# Fitting an antibody to a molybdopterin synthase sulfur carrier subunit

A phenylalanine on a surface loop is the landmark of this site, with a glutamate and a lysine close by. The target is the molybdopterin synthase sulfur carrier subunit from Puniceicoccus, and the binder is an antibody Fv. All structures and effects described here come from computational prediction and may differ from real binding.

Target sequence: MNTVTILYFGLLKEEAGVTEETISTELTTVSALYHNRATEHEISFPENSLKFARNEVFCDQHERINHGDTVAFMPPMAGG

Starting design: VH: QVQLQQSGPELEKPGASVKISCKASGYTFTDYDMNWVKQSHGKSLEWIGLIYLLYGMRSYNQKFRGKATLTVDKSSSTAYMDLLSLTSEDSAVYFCARGNDYDEPLDYWGSGTPVTVSS VL: DIELTQSPAIMSASPGEKVTMTCSASSSDIYIHWYQQKSGTSPKRWIYDTSNLFSGVPGRFSGSGSGNSYSLTISSVEAEDDATYYCQQSHDNILTFGSGTKVEIK

Computed backbone of the complex, before any changes:
């Protein structure tokens, strides 16, 4: 069981209705974490359109998550 | 008049660390990426990593993980690169270069910071 | 995990000659950027998204390519074109430079 902090950026923040949340989970990958939170918050963005980061470093969706990690979900395009 | 002003030449001994700065002016610092590029004498360019300032997220060339650490001071519009555990193979000119989102080119470059590691 | 191979590594040309250099990518569906670097100076932005010239780049320069093969052409070289040219691409926030093509104008 891991405690992870999740940050939502851009339009993801608007769809989720929160900027940050901390959860306890047995999920082990960024992809699994995203699908879980997308279901909970009814987020419309497909996984393959997003950028992810773990502890302030960009990662792919297969990155393993550990206790105390901060995971960020970022939208597909930065507005100009 | 975008400008990237880099810190001056460094001469170091093996095993030391060095911190190189890149002060940005002429644009909104937090709207862009900052990249670092190594050029050994007579050799090609090697990308070290970037920091995407809008979200504060970093990407590193695998070759430089554990060697380079990228940080910023937003209040002074300055990017930093720390090089750790220097060896003679770290002797090079190091450039900072501005990027404008994920797949955009590096559009403005600093003048470079020479680092010499005595052998 | 993209590799860029540039060729030739070095070429010589006389003023007025046409020069073409290549950049081969290990992966397709990628836009290539080009940079010019004169001896003792920083690289400069030159061509973006394969074929678009940055402002101030002379019209004698052109870029082309698709898939795994890209090129930079100078239709009629001038003395000021003496420089090294690097291709570059990015994927998933990882940037890769080619090895460079040095153009020497006699």
């Amino acid at each position: 069981m891991n405690t992870v902090t999740i940050l939502y950026f851009g339009l993801l923040k608007e769809e989720a209705g929160v900027t940050e949340e901390t959860i306890s989970t047995e999920l082990t990958t960024v992809s699994a974490l995203y699908h879980n939170r997308a279901t909970e918050h009814e987020i419309s963005f497909p996984e393959n359109s997003l950028k992810f980061a773990r502890n302030e470093v960009f990662c792919d969706q297969h990155e393993r998550i550990n206790h105390g990690d901060t995971v960020a979900f970022m939208p597909p395009m930065a507005g100009g | 008049q975008v400008q990237l002003q880099q810190s001056g030449p460094e001469l170091e001994k093996p095993g030391a660390s060095v911190k190189i700065s890149c002060k940005a002016s002429g644009y909104t610092f937090t709207d862009y990426d900052m990249n670092w590029v190594k050029q050994s004498h007579g050799k090609s360019l090697e990308w070290i990593g970037l920091i995407y300032l809008l979200y504060g997220m970093r990407s590193y060339n695998q070759k430089f993980r554990g060697k380079a650490t990228l940080t910023v001071d937003k209040s002074s519009s300055t990017a930093y690169m720390d090089l750790l555990s220097l060896t003679s193979e770290d002797s090079a000119v190091y450039f900072c270069a501005r990027g404008n989102d994920y797949d955009e080119p590096l559009d403005y470059w600093g003048s470079g910071t020479p680092v010499t590691v005595s052998s | 995990d993209i590799e860029l191979t540039q060729s030739p590594a070095i070429m010589s040309a006389s003023p007025g000659e046409k020069v073409t250099m290549t950049c081969s990518a290990s992966s397709s569906d990628i836009y290539i950027h080009w940079y010019q670097q004169k001896s003792g100076t920083s690289p400069k932005r030159w061509i973006y998204d394969t074929s678009n010239l940055f402002s101030g780049v002379p019209g004698r320069f052109s870029g082309s390519g698709s898939g795994n093969s890209y090129s930079l052409t100078i239709s009629s070289v001038e003395a000021e074109d003496d420089a090294t040219y690097y291709c570059q691409q990015s994927h998933d926030n990882i940037l890769t430079f080619g090895s460079g093509t040095k153009v020497e104008i006699k």

Numbering is sequential along each chain. Antibody residues are marked VH or VL, and unmarked residues are the target's.

The landmark is F58. At the start, CDR-H2 covers much of the site: VH Y52 meets F58, VH Y55 and VH M57 lie over F9 and M74, and VH R58 pairs with E56. Each candidate is compared with the working design, the best so far.

## VL N93→P

What does proline do at this CDR-L3 position? Predicted affinity falls. Like asparagine, it rests against F58, but elsewhere VH Y102 loses touch with K51. Proline restricts the backbone and offers no hydrogen-bond donor, which may suit this loop poorly.

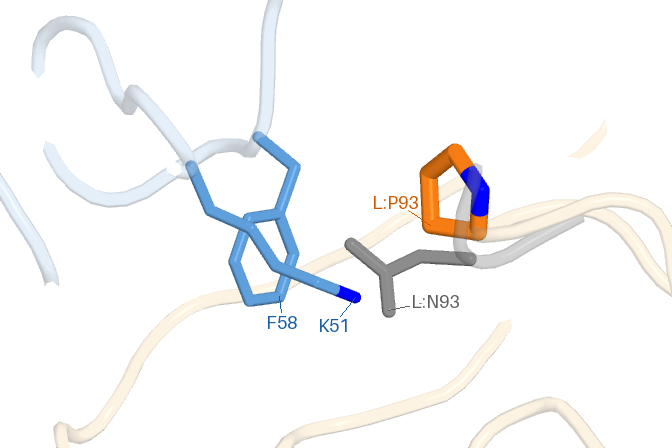
VL N93→P near target K51 and F58, with the old side chain gray, the new one orange and target residues blue. Each close-up shows one of several predicted models, with close polar atoms joined by dashes; a bond that most other predictions lack is treated as absent in the text.

## VH S59→K

How does a long, charged side chain fare in this part of CDR-H2? It is predicted to be harmful. Serine only grazes F58, whereas lysine lies against it. However, VL N93 loses F58 and VH Y102 loses K51, so the added length may displace neighbors.

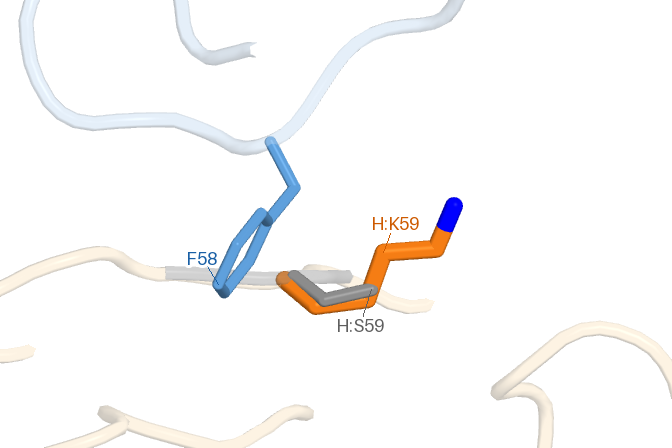
VH S59→K beside target F58.

## VH Y52→W

What follows from enlarging this CDR-H2 aromatic? The candidate is predicted to bind worse. Tryptophan keeps tyrosine's contact with F58 and also reaches M77. The contacts do not explain the decline, though the larger ring may fit awkwardly.

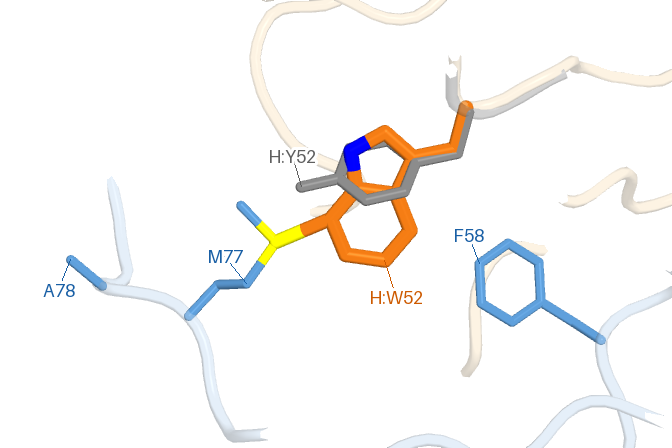
VH Y52→W with target F58, M77 and A78.

## VH S59→Y

And if an aromatic ring replaces the serine? This is expected to reduce affinity. Tyrosine makes fuller contact with F58, but VL N93 again loses its own. Both larger residues tried here seem to compete with CDR-L3 for room.

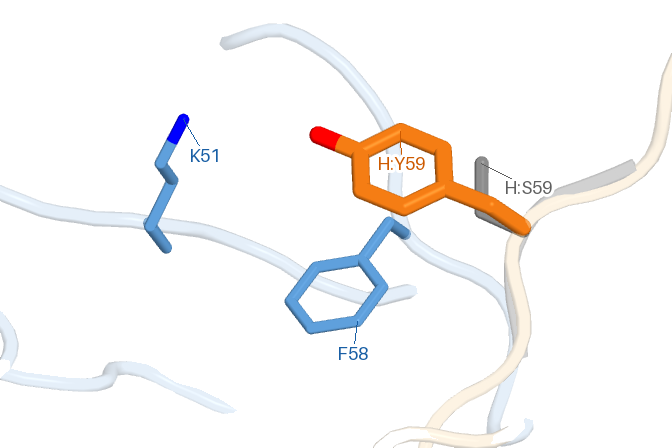
VH S59→Y near target K51 and F58.

## VL N93→E

What does a negative charge do in asparagine's place? Predicted affinity rises. Glutamate keeps the F58 contact, lies along K51 and forms a salt bridge with it. Its length and charge probably let it serve both the ring and the lysine.

This becomes the working design. In it, VL D92 also pairs with K51, while VH Y55 and VH Y102 touch M77.

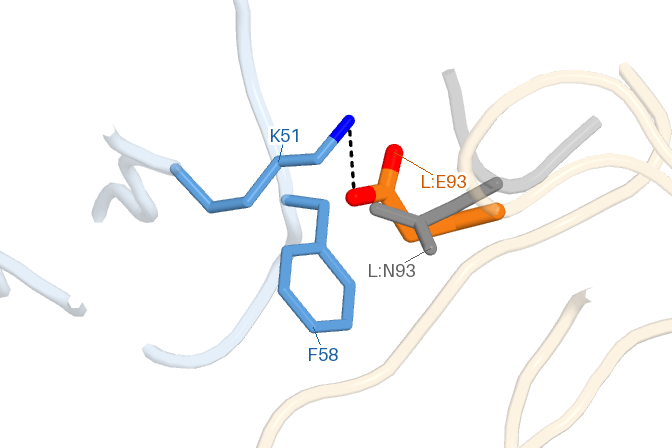
VL N93→E with target K51 and F58.

## VH R58→H

Can histidine stand in for this CDR-H2 arginine? The replacement is predicted to destabilize the complex greatly. The backbone hydrogen bonds to E56 and F58 survive, but the salt bridge to E56 goes, as does the one between VL D92 and K51. Histidine is shorter and usually neutral, so it is probably a poor partner for glutamate.

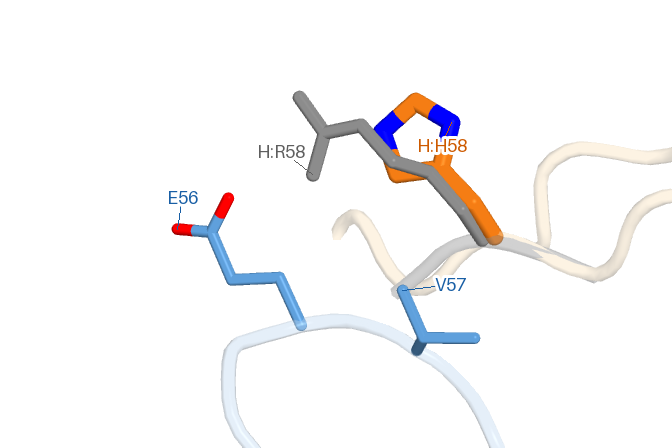
VH R58→H beside target E56 and V57.

## VH Y55→I

How does a branched hydrophobic residue compare with this CDR-H2 ring? It is predicted to bind far worse. Tyrosine spans F9, M74, P75 and M77. Isoleucine keeps F9 and M74 and picks up F58, but gives up P75 and M77. The patch appears to need breadth as well as nonpolar character.

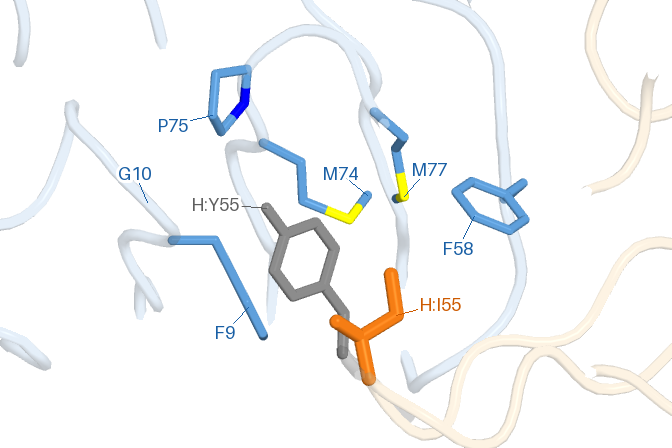
VH Y55→I among target F9, F58, M74, P75 and M77.

## VH Y55→N + VH R58→Q

What happens with amides at both positions? Predicted affinity falls sharply. The model cannot place the antibody reliably, so no new contacts can be read. The pair removes the ring covering F9 and M74 and the charge facing E56, and the effect cannot be divided between them.

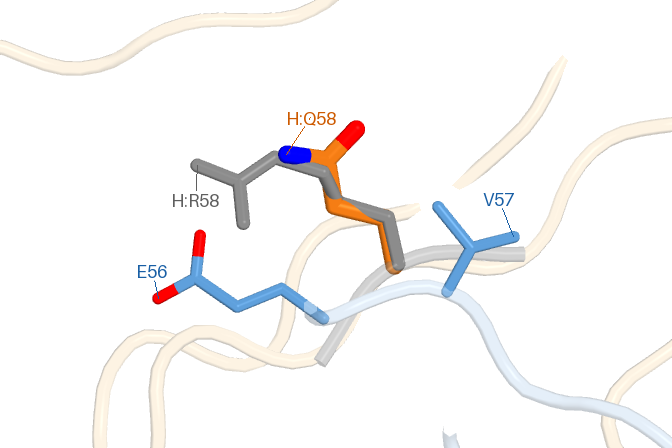
VH R58→Q, one of the candidate's replacements, near target E56 and V57.

## VH Y55→V + VH S59→Y

What if one CDR-H2 position loses a tyrosine and another gains one? The combination is predicted to be very harmful. Valine holds F9 and M74 but misses P75 and M77. The new tyrosine meets F58, while VL E93 loses that contact and VL D92 loses its bridge to K51. Both patterns echo earlier candidates, so either replacement could contribute.

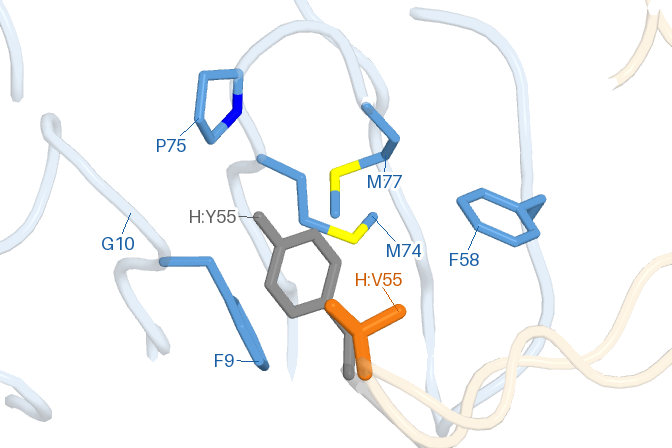
VH Y55→V, one of the candidate's replacements, with target F9, M74, P75 and M77.

## VH Y102→A

What comes of trimming this CDR-H3 tyrosine to a methyl group? It is predicted to be harmless, with affinity about unchanged. Tyrosine touches M77, while alanine makes no lasting contact with the target. The ring apparently offers little net benefit, and the working design stays as it is.

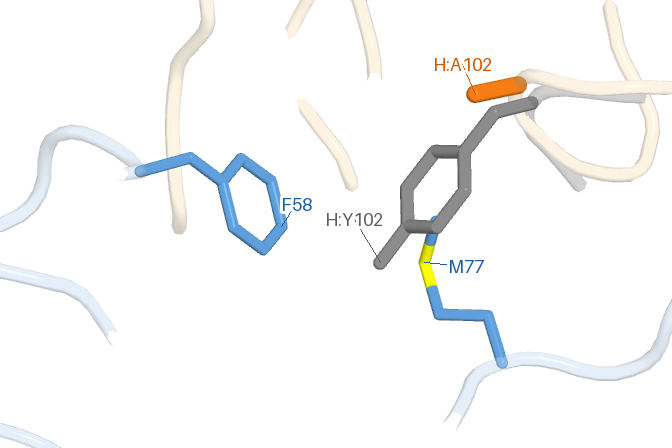
VH Y102→A near target F58 and M77.

## VH R58→L

How does leucine fare opposite the target's glutamate? The candidate is predicted to bind worse. Its backbone still hydrogen-bonds to E56 and F58, but an uncharged side chain cannot form arginine's salt bridge to E56. As with histidine, the missing charge is the likely cause.

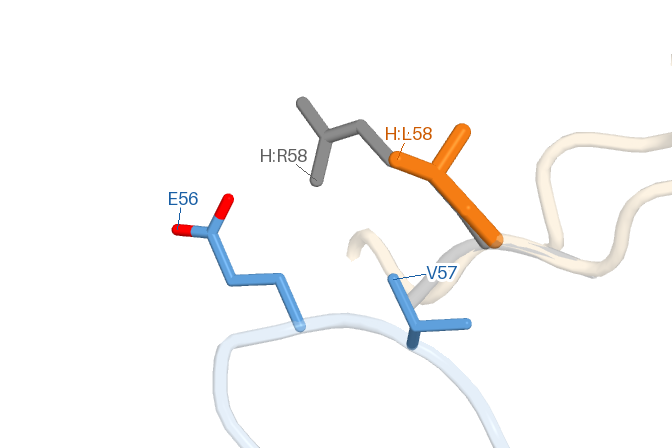
VH R58→L beside target E56 and V57.

## VH R58→G + VL D92→M

What is the effect of neutralizing a position in each chain? It is expected to reduce affinity greatly. No trustworthy binding arrangement emerges. The old side chains paired with E56 and K51, respectively, and glycine may also loosen CDR-H2, but this candidate cannot separate those effects.

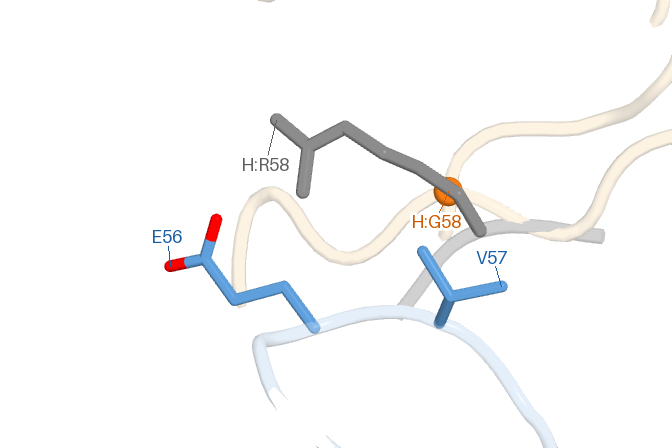
VH R58→G near target E56 and V57, with the variant laid onto the earlier design's pose.

## VL D92→I

What happens when only this CDR-L3 aspartate changes? Predicted affinity falls steeply. Aspartate forms a salt bridge with K51, whereas isoleucine finds no consistent partner on the target. This suggests that the acid matters even with VL E93 next door.

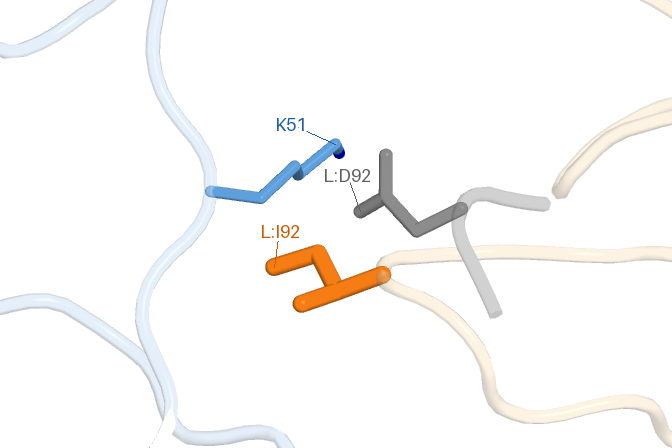
VL D92→I near target K51.

## VH Y102→L

How does leucine compare with the CDR-H3 tyrosine? It is predicted to stabilize the complex. Both touch M77, so the contacts alone do not explain the gain. Since alanine matches tyrosine, one reading is that the ring's contact is offset by an awkward fit, while leucine nestles against methionine more easily. VH L102 joins the working design.

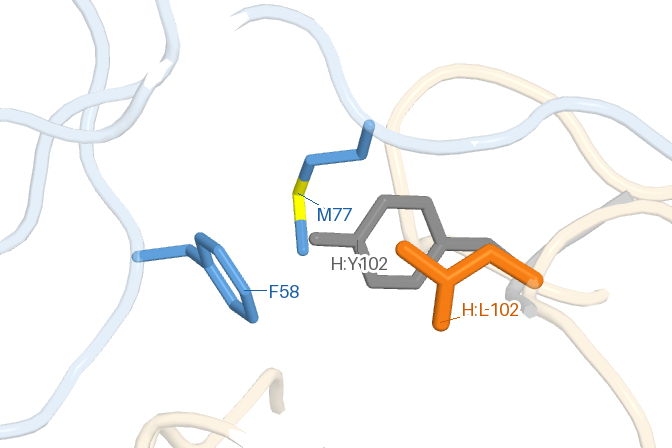
VH Y102→L with target F58 and M77.

## VH R58→L with VH L102 present

How does this replacement behave in the updated working design? It is predicted to be very harmful. Leucine keeps the backbone hydrogen bonds and now touches V57, but again lacks the salt bridge to E56. Nonpolar contact seems a poor exchange for the charge pair, though the contacts do not show why the penalty is larger here.

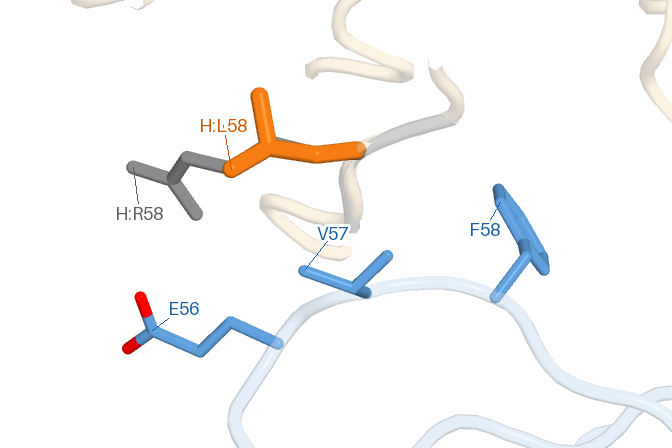
VH R58→L with target E56, V57 and F58.

## VH D101→K + VL S90→I

What comes of a charge reversal in CDR-H3 alongside a hydrophobic replacement in CDR-L3? Together they are expected to enhance affinity. Aspartate rests against A78, while lysine only brushes M77 and A78. Neither serine nor isoleucine at VL 90 holds a contact with the target. The gain may come from loop shape, but the contacts do not account for it and neither replacement is tested alone. Both enter the working design.

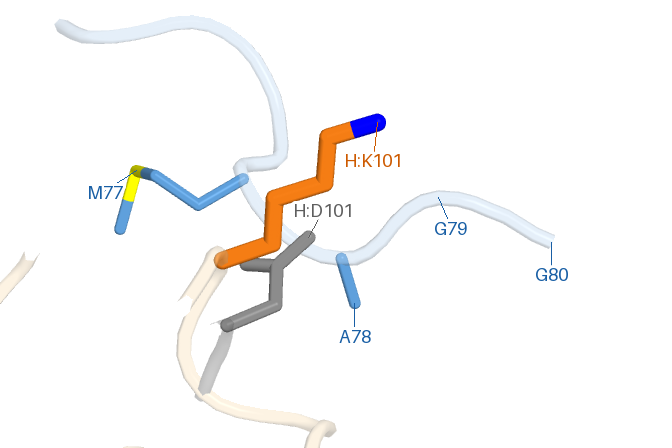
VH D101→K, one of the candidate's replacements, near target M77, A78, G79 and G80.

## VH L53→P + VH L106→F

What do these replacements in CDR-H2 and CDR-H3 do together? The candidate is predicted to bind far worse. Neither position engages the target steadily before or after, yet VH Y55 loses M77 and VL D92 loses its bridge to K51. Proline's rigidity or phenylalanine's bulk may shift the loops that do make contact.

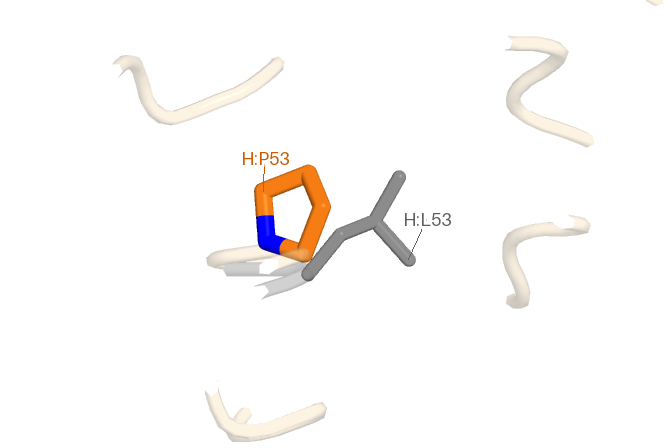
VH L53→P, one of the candidate's replacements, with no target residue close enough to be drawn.

## VH M57→L

Can leucine take over from this CDR-H2 methionine? Predicted affinity falls. Methionine lies against F9, A53, E56, F58 and M74, and leucine retains all but F9. The longer, unbranched side chain probably reaches farther across these strands.

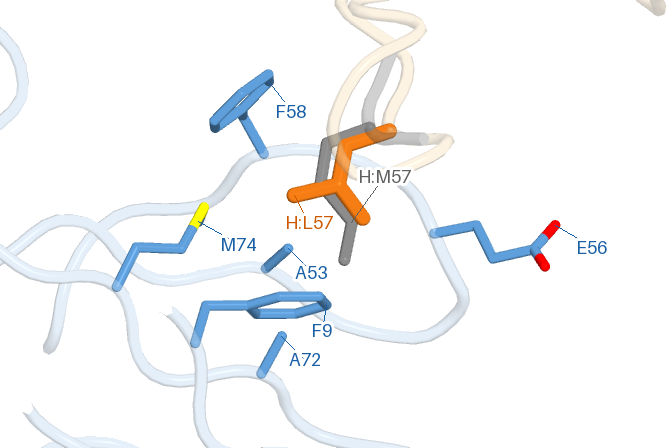
VH M57→L among target F9, A53, E56, F58 and M74.

## The resulting design

The best design overall carries VL N93→E + VH Y102→L + VH D101→K + VL S90→I. It is predicted to bind far better than the starting design, and its interface is modelled with confidence.

Final design: VH: QVQLQQSGPELEKPGASVKISCKASGYTFTDYDMNWVKQSHGKSLEWIGLIYLLYGMRSYNQKFRGKATLTVDKSSSTAYMDLLSLTSEDSAVYFCARGNKLDEPLDYWGSGTPVTVSS VL: DIELTQSPAIMSASPGEKVTMTCSASSSDIYIHWYQQKSGTSPKRWIYDTSNLFSGVPGRFSGSGSGNSYSLTISSVEAEDDATYYCQQIHDEILTFGSGTKVEIK

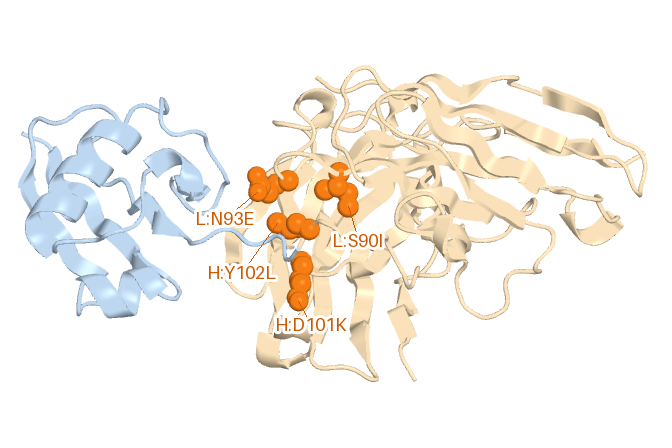
The whole final complex, with the target pale blue, the binder pale orange and side chains that differ from the start shown as orange spheres.

## What this target wants

The predictions favor a nonpolar center with matched charges around it. Tyrosine at VH 55 spans F9, M74, P75 and M77, and methionine at VH 57 reaches from F9 to F58. VH Y52 meets F58 and M77, while leucine at VH 102 is the preferred partner for M77 among those tried. VH Y60 on V57 and VH D103 on A78 complete the surface, though neither is varied.

For the charges, the predictions favor arginine at VH 58, which pairs with E56 while its backbone bonds to E56 and F58, and acids at VL 92 and VL 93 facing K51. VH K101 and VL I90 are supported only as a pair.

They disfavor removing those salt bridges, shrinking VH Y55, swapping VH M57 for leucine, enlarging VH Y52 or VH S59, placing proline at VL 93, and combining VH P53 with VH F106. Extra contact with F58 or M77 does not by itself raise predicted affinity, particularly when neighboring residues lose their own partners.